Biochemist: The target is a lipocalin family protein from an uncultured Alistipes species, possibly just one domain of it. Its sequence is: MKKLLFFAAALFAAVSFSACSDDDNFDAGSIVGTWQYVREVGYEISHGEREDYDETINHQMLYTFNENGSGKLSEYGSDDNTFTWSMSGGNQLTISFTDEIDRARTYTIVKLTSSEMQLFYHIKALDEHGREFEQKFTMYFTR

The starting minibinder, 81 residues long, is: MIEITFKELKEKFPDKILQVAIFVDGKPIQFPANIEELSEVFPDDFPLFEFINENGQVNIAPRKLTDEQKKKLLDIAEKNQ

Predicted starting complex, target first:
């Protein structure tokens, strides 16, 4: 019998991410600058299988957001990767990398202070075979 | 996710910015769109899946896309960057 180890226990705890809105100043000016990407935690469900992960970024990986809507990802040992960004709905952040064949992701900002940023992504879709796909994770940044 | 027609979606969320989720070249993408933009893509009887996440973000996923619908959606995604 298969183990049901892939419960989204974070669903019950993570649904209170709105409690992180103790900082209700989510404007574009607050994002501008350079952020160190430090952690990603979440899961992906594809092909009927769930993979959970909690990854710490142990090298320089910097997201720079410019006032003009441009940005770049600078990672130690790699060429810079440019992107565009925009905000909508007061807490939605869309990032689109130019060298990733213009694929965009829209995140929910769940924390934004002078020194910390957390971006939440939760998508469900149907793949090319009509199977359900789910991806849910939080990116953690400091500066 | 629940199944909803585009007509029902328009009635439920007439003024909301929706997050459209599709697969392109084996990769999921998500982008914002409003009802007016999506009306250029979907007839009223078009079947969609609706998912509202923990933060109230309304995500929609089409069941199947024609090549023309996919192209129109990607144009919306680029415009709304």
């Amino acid at each position: 019998m298969k183990k049901l180890l892939f419960f989204a226990a974070a669903l019950f705890a993570a649904v209170s991410f709105s409690a992180c809105s103790d900082d209700d100043n989510f404007d574009a000016g607050s994002i501008v600058g350079t952020w160190q990407y430090v952690r990603e935690v979440g899961y992906e469900i594809s092909h009927g299988e769930r993979e959970d992960y909690d990854e710490t970024i142990n090298h320089q990986m910097l997201y720079t957001f410019n006032e003009n809507g441009s940005g770049k990802l600078s990672e130690y040992g790699s060429d810079d990767n440019t992107f565009t960004w925009s905000m909508s709905g007061g807490n939605q952040l869309t990032i689109s990398f130019t060298d990733e064949i213009d694929r965009a992701r829209t995140y929910t900002i769940v924390k934004l202070t002078s020194s910390e940023m957390q971006l939440f992504y939760h998508i469900k879709a149907l793949d090319e075979h009509g199977r359900e796909f789910e991806q849910k994770f939080t990116m953690y940044f400091t500066r | 996710m629940i199944e909803i027609t585009f007509k029902e979606l328009k009635e439920k969320f007439p003024d909301k910015i929706l997050q459209v989720a599709i697969f392109v070249d084996g990769k999921p993408i998500q982008f914002p769109a409003n009802i007016e933009e999506l009306s250029e893509v979907f007839p009223d009887d078009f079947p969609l899946f609706e998912f509202i996440n923990e933060n109230g973000q309304v995500n929609i996923a089409p069941r199947k896309l024609t090549d023309e619908q996919k192209k129109k959606l990607l144009d919306i995604a680029e415009k709304n960057q």

How does it sit?

Structural biologist: Every structure and outcome here is a computational prediction, and none comes from an assay. The binder lays its strands across the target's stretch from Y121 to E128. Binder F23 covers target A125 to E128 and F133, while binder F51 rests against target H122 and K124. Binder Q30 shares a backbone hydrogen bond with target A104, and binder E54 forms a salt bridge with target K136. This is our initial working design.

Biochemist: The first trial combines F23P, N55P and Q57M. F23 covers that broad patch, N55 touches target T108, and Q57 hydrogen-bonds to target Q92. What is the net effect on binding?

Structural biologist: A large predicted loss, with no reliable placement of the binder. Proline removes the aromatic ring and a backbone hydrogen-bond donor from a strand, a plausible cause, though the other substitutions may contribute.

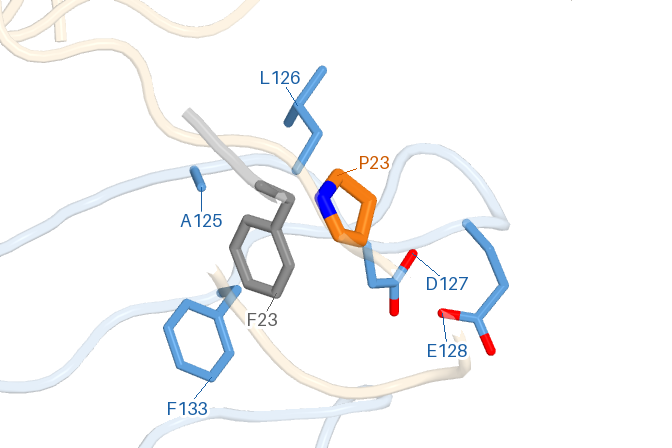
F23P beside target A125 to E128 and F133, with the old side chain gray, the new one orange and target residues blue. Throughout, dashed lines are the polar contacts of just the one model drawn; the text counts only contacts that most of the models share.

Biochemist: What is your verdict on D25H, E54R and A61L? D25 grazes target E128, E54 engages target H122 and K136, and A61 meets target A125.

Structural biologist: Unfavourable; predicted binding drops sharply, and no convincing complex emerges. Arginine would put positive charge near the target's lysine, and leucine may crowd A125, but neither is tested alone.

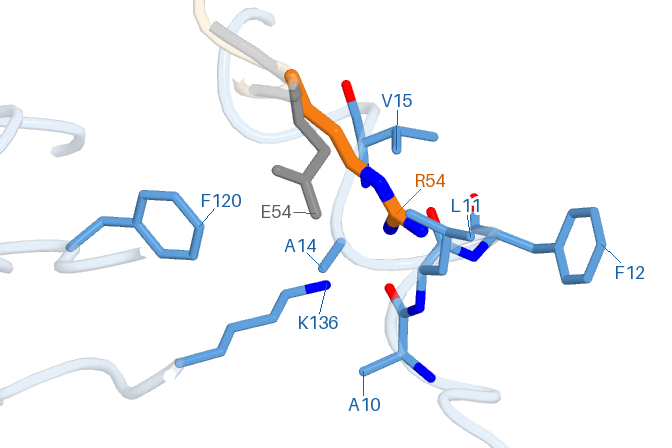
E54R laid onto the earlier pose, near target F120 and K136.

Biochemist: Are I29G, Q30K and N34T harmful or helpful? I29 touches target R103, Q30 meets target A104, Y121 and I123, and N34 has no lasting contact.

Structural biologist: Very harmful in the prediction, which leaves the docking uncertain. Glycine may loosen the strand, and lysine brings a charge toward largely nonpolar partners.

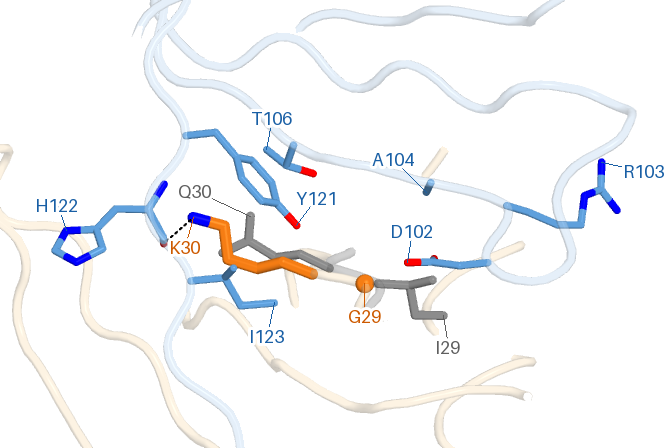
Q30K and I29G near target R103, A104, Y121 and I123.

Biochemist: Predict the outcome of Q81Y alone. That terminal glutamine brushes several target residues, including A104.

Structural biologist: Complex formation is predicted to be essentially unaffected. The tyrosine reaches target I101 and binder N55 hydrogen-bonds to target T108, but binder Q19 and I29 lose their contacts with target T106 and R103. These may cancel, and the working design stays.

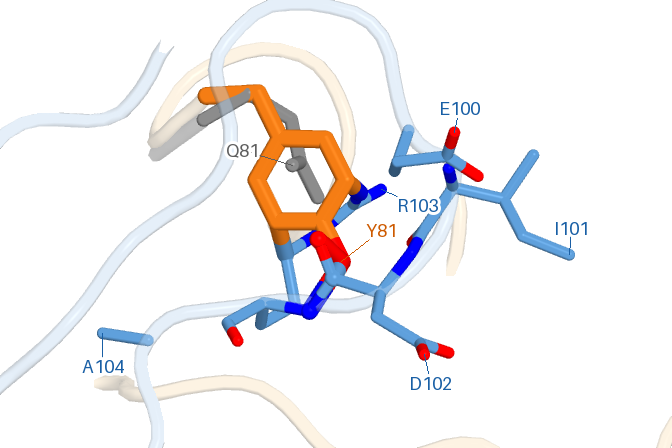
Q81Y near target I101 and A104, with the old binder laid onto the new pose.

Biochemist: Is complex formation favoured or disfavoured by F51M, where the ring rests against target H122 and K124?

Structural biologist: Disfavoured, the prediction says. Methionine keeps both partners, but the binder shifts. Its N59 gains a hydrogen bond to the backbone of target H122, while its E54 loses one to that histidine. The exchange may be a poor one in this setting.

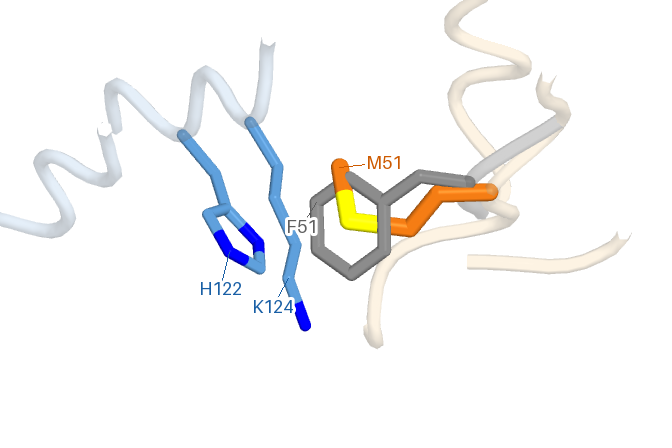
F51M beside target H122 and K124, with the old binder laid onto the new pose.

Biochemist: What is the net effect of M1R, E54K and R63Q? M1 lies against target K124, L126 and E132, E54 pairs with target H122 and K136, and R63 skims target L126.

Structural biologist: No net effect is predicted, so nothing is kept. The binder docks differently, with R1 and K54 lacking stable partners and Q63 brushing target A9, A10 and L126. The contacts don't explain why it fares as well.

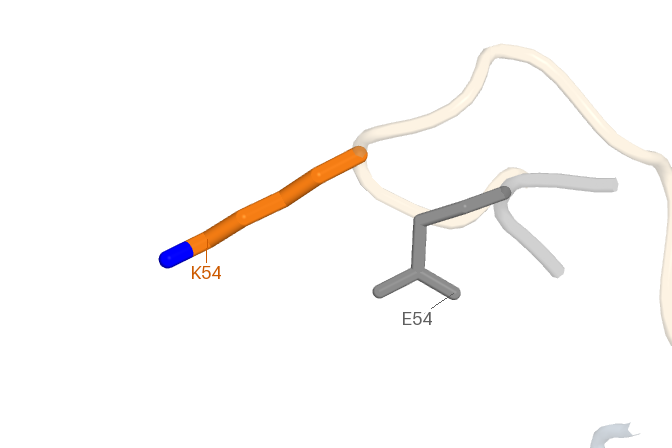
E54K, with the old binder laid onto the new pose and no target residue near enough to draw.

Biochemist: Your verdict on F23V, F51Y and E54M? F23 spans target A125 to E128 and F133, F51 meets target H122 and K124, and E54 engages target H122 and K136.

Structural biologist: Unfavourable; modelled binding goes down. In a shifted pose, valine loses target A125 and E128, tyrosine only grazes H122, and methionine trades its predecessor's polar bonds for contact with T108 and F120. Thinner packing and the missing salt bridge could both matter.

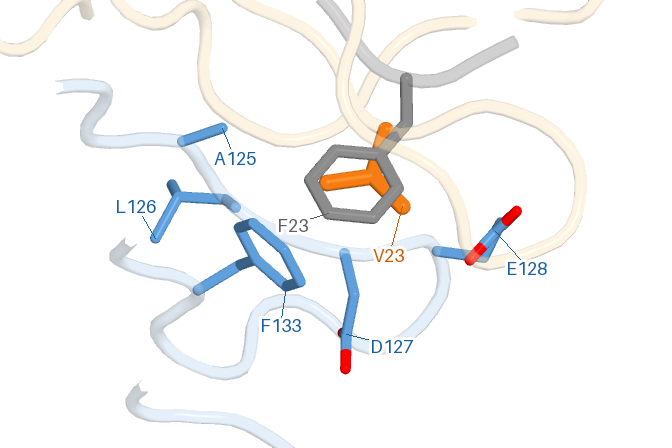
F23V beside target A125 to E128 and F133.

Biochemist: Are P28T, F51W and E54M harmful or helpful? P28 touches target F133, F51 lies on target H122 and K124, and E54 bonds to target H122 and K136.

Structural biologist: Predicted to be very harmful, with no trustworthy binding mode. Tryptophan may be too bulky here, and methionine cannot form the salt bridge, but the causes can't be separated.

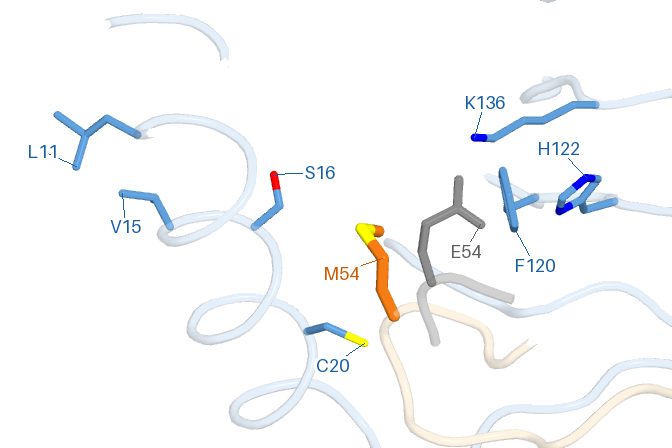
E54M near target F120, H122 and K136.

Biochemist: Predict the outcome of N53D, E54D and Q81Y. N53 touches target H122, E54 engages target H122 and K136, and Q81 loosely brushes the area around target A104.

Structural biologist: Complex formation is predicted to be favoured, and all three enter the working design. The pose shifts, with D53 against target F120, D54 still paired with target K136, and Y81 on target A104. Binder Q30 gains a hydrogen bond to the backbone of target H122. Shorter reach with the charge retained may suit position 54, though no single substitution can take the credit.

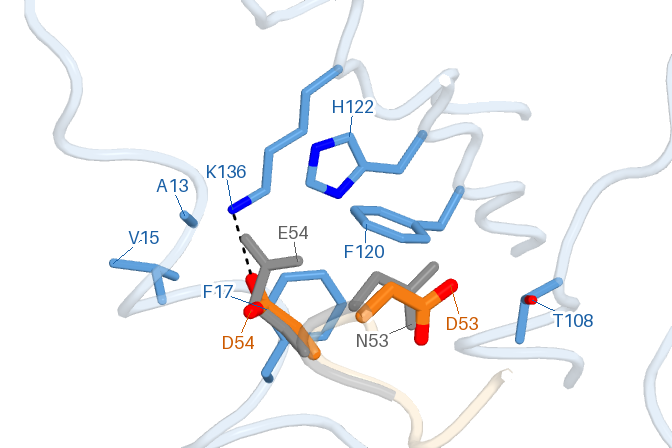
E54D and N53D near target F120, H122 and K136.

Biochemist: Is complex formation favoured or disfavoured by Q19Y, Q30F and A61W? Q19 now has no regular partner, Q30 has that new hydrogen bond and touches target I123, and A61 skims target K124 and A125.

Structural biologist: Strongly disfavoured in the prediction, which finds no dependable pose. Three added aromatic side chains may overfill the interface, and phenylalanine lacks glutamine's hydrogen-bonding amide.

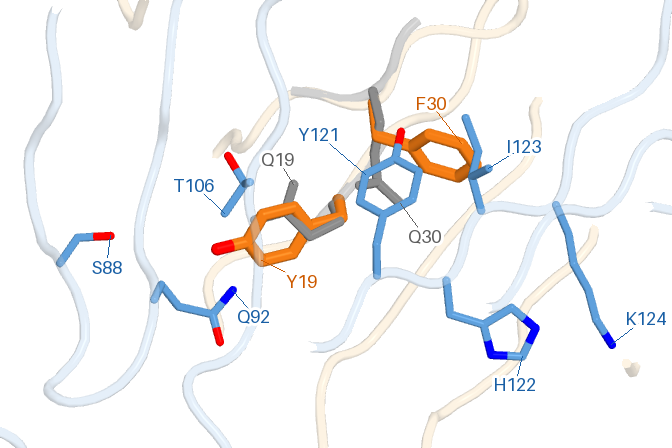
Q30F and Q19Y laid onto the earlier pose, near target T106, H122 and I123.

Biochemist: What is the net effect of I29Y, Q30Y and F49V? I29 grazes target I123, Q30 meets target H122 and I123, and F49 rests on target L126.

Structural biologist: A large predicted loss. Y29 reaches target I101, Y30 touches target R105 and I123 and hydrogen-bonds to Q135, and V49 keeps target L126. But the binder moves, losing the H122 backbone bond, the K136 salt bridge, and the contacts of its A21 and F23 with target A125. The new contacts apparently cannot compensate.

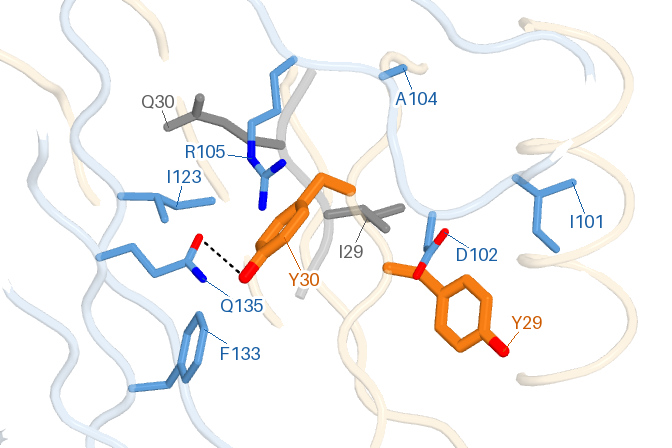
Q30Y and I29Y near target I101, R105, I123 and Q135.

Biochemist: What is your verdict on F51M in the present working design? The ring still lies against target H122 and K124.

Structural biologist: Favourable; predicted binding goes up, and M51 is kept. It retains both partners as the pose adjusts. Binder D53 gains target H122, and binder N59 settles against target K124 and hydrogen-bonds to its backbone. The same substitution hurt earlier, so the flexible side chain probably pays off only in the arrangement that came with D53, D54 and Y81.

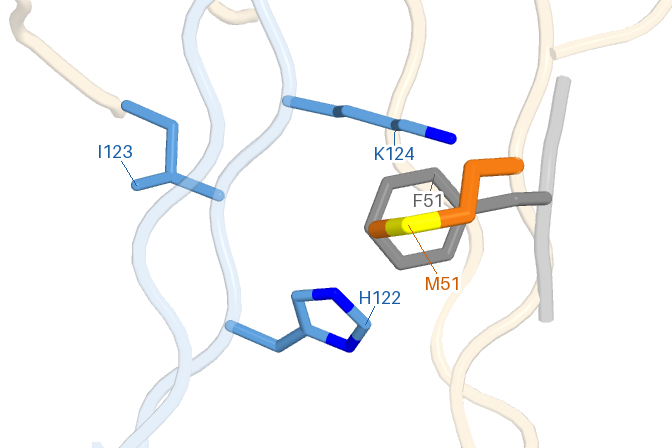
F51M beside target H122, I123 and K124.

Biochemist: Is Y81L harmful or helpful? The tyrosine sits on target A104.

Structural biologist: Very harmful, as modelled. Leucine still touches A104, but the pose shifts and binder N59 loses its bond to the target's K124 backbone. Tyrosine may help hold this particular pose, although adding it alone to the starting design made little difference.

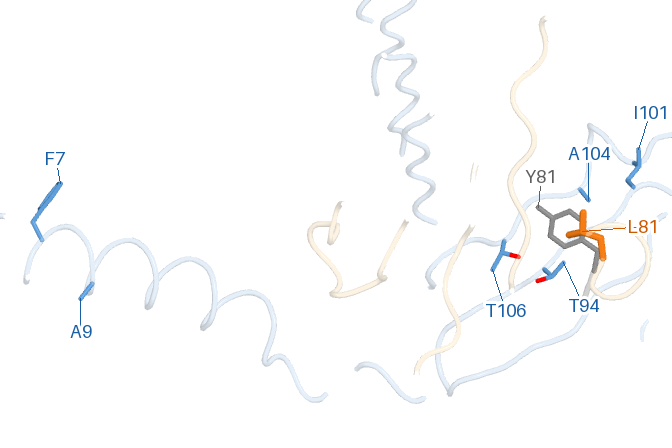
Y81L near target I101, A104 and T106.

Biochemist: Predict the outcome of E50P, at a strand position with no persistent target contact.

Structural biologist: Complex formation is predicted to be strongly disfavoured. Proline finds no partner, and as the binder shifts, its Q30 loses target Y121 and its N59 loses target K124. Proline may disturb the strand carrying F49 and M51, with nothing gained in return here.

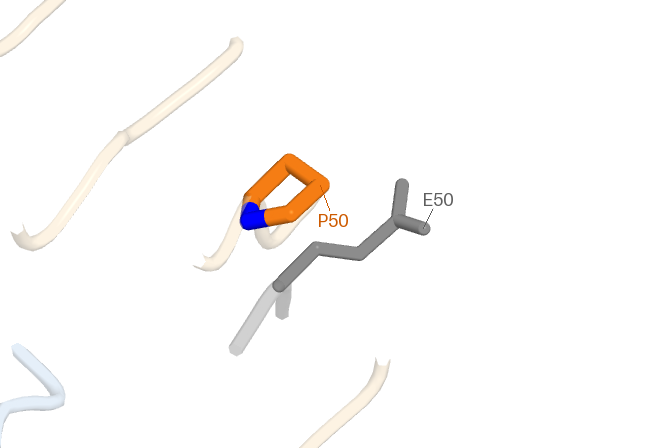
E50P, with no target residue near enough to draw.

Biochemist: Is complex formation favoured or disfavoured by K12L, E50P and L74F? None of the old residues contacts the target consistently.

Structural biologist: Heavily disfavoured, by prediction. The replacements find no stable partners either, and binder M1, A21 and Q30 lose target E132, A125 and I123 respectively. The effect seems indirect, through a shifted pose.

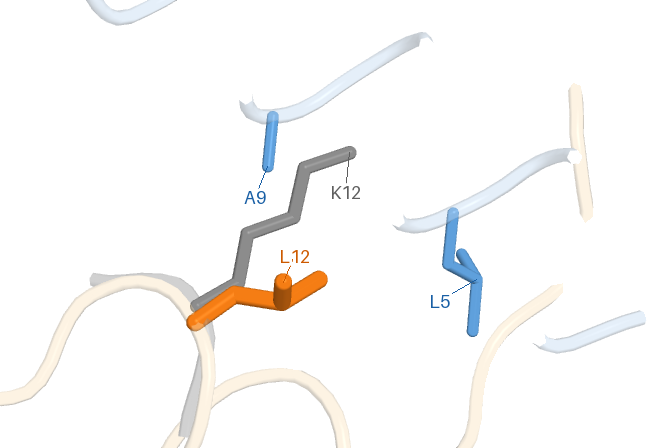
K12L near target L5 and A9, with the old binder laid onto the new pose.

Biochemist: What is the net effect of K12L alone? That lysine is in the binder's first helix, with no steady partner on the target.

Structural biologist: A large predicted loss, and the binder's position becomes uncertain. The contacts offer no explanation, though an exposed leucine without a partner could be a liability.

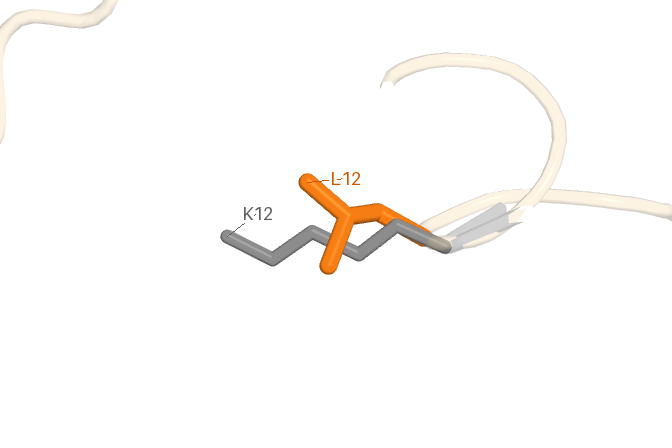
K12L laid onto the earlier pose, with no target residue near enough to draw.

Biochemist: Your verdict on D53F? The aspartate touches target F120 and H122.

Structural biologist: Unfavourable; computed binding falls steeply. The ring lies against target H122 and K124, while binder M51 loses H122, binder Q30 loses target Y121, and the salt bridge from D54 breaks. Phenylalanine seems to intrude on its neighbour's space and displace the binder.

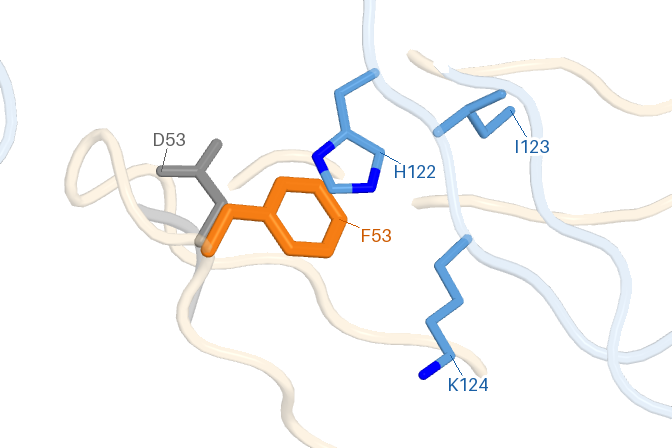
D53F beside target H122, I123 and K124, with the old binder laid onto the new pose.

Biochemist: Are K12L, E50P and P62V harmful or helpful together? K12 and E50 have no steady partners, and P62 grazes target L126.

Structural biologist: Predicted to be helpful, and all three join the working design. The pose shifts, and L12 meets L4, F7 and A8 in the target's N-terminal helix. P50 touches target F7, and binder I52 gains target L11. Two substitutions that each hurt alone now have a hydrophobic surface to cover, which probably explains the gain. V62 still only grazes L126, so any role it has in enabling this isn't evident from its contacts.

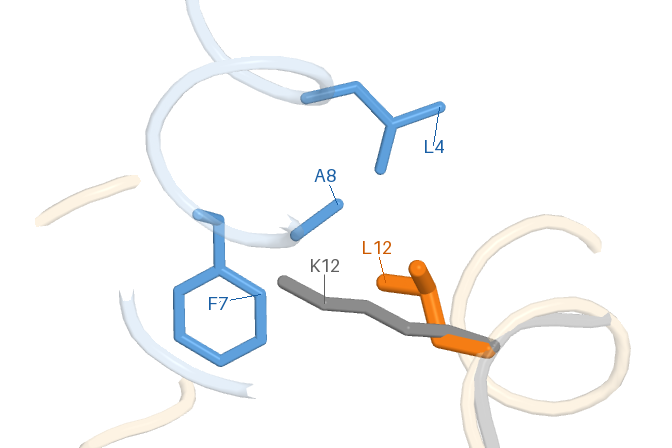
K12L beside target L4, F7 and A8, with the old binder laid onto the new pose.

Biochemist: Predict the outcome of M1R, F13D and Y81L. M1 touches target K124, L126 and E132, F13 lies against target F7 and L11, and Y81 rests on target A104.

Structural biologist: Complex formation is predicted to be strongly disfavoured, with no credible pose. Aspartate would put charge against the hydrophobic helix, and Y81L was already costly alone, so there may be several causes.

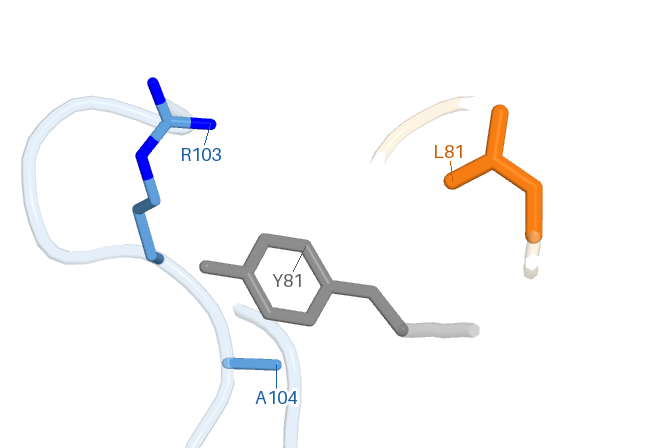
Y81L laid onto the earlier pose, near target R103 and A104.

Biochemist: Which design comes out best overall?

Structural biologist: The one carrying K12L, E50P, F51M, N53D, E54D, P62V and Q81Y. It is predicted to bind far better than the start, with a confidently modelled interface. Its sequence is: MIEITFKELKELFPDKILQVAIFVDGKPIQFPANIEELSEVFPDDFPLFPMIDDNGQVNIAVRKLTDEQKKKLLDIAEKNY

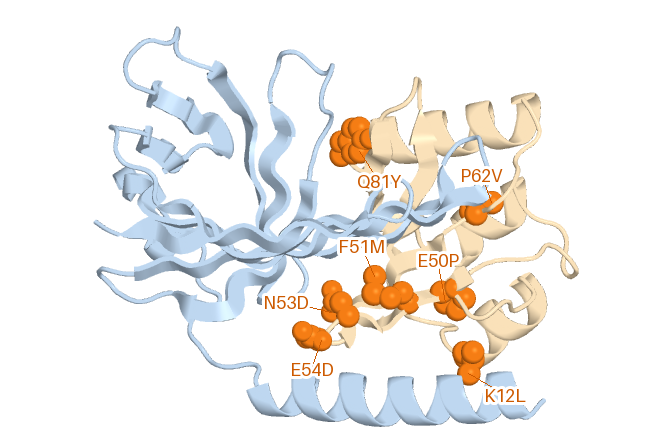
The whole final complex, with the target pale blue, the binder pale orange and side chains that differ from the start as orange spheres.

Biochemist: So what does this target want from a binder?

Structural biologist: The predictions favour close packing along the target's strand around H122 to L126. The binder supplies an aromatic F23 over target A125 to D127 and F133, hydrophobic M1 and F49 at L126, small A21 and A61 at A125, and a flexible M51 at H122 and K124. Polar amides at binder Q30 and N59 hydrogen-bond to that strand's backbone. Short acidic side chains suit binder positions 53 and 54, the latter pairing with target K136, and tyrosine beats leucine at position 81, over target A104.

They also favour a nonpolar patch, binder L12, F13, P50 and I52, against the target's helix around F7 and L11, although L12 and P50 appear only in one successful combination. Avoid phenylalanine at 53, and leucine at 12 or proline at 50 without a partner. Be wary of shrinking F23, replacing Q30, enlarging A61 or putting charge in the nonpolar patch, though those warnings rest on combined substitutions.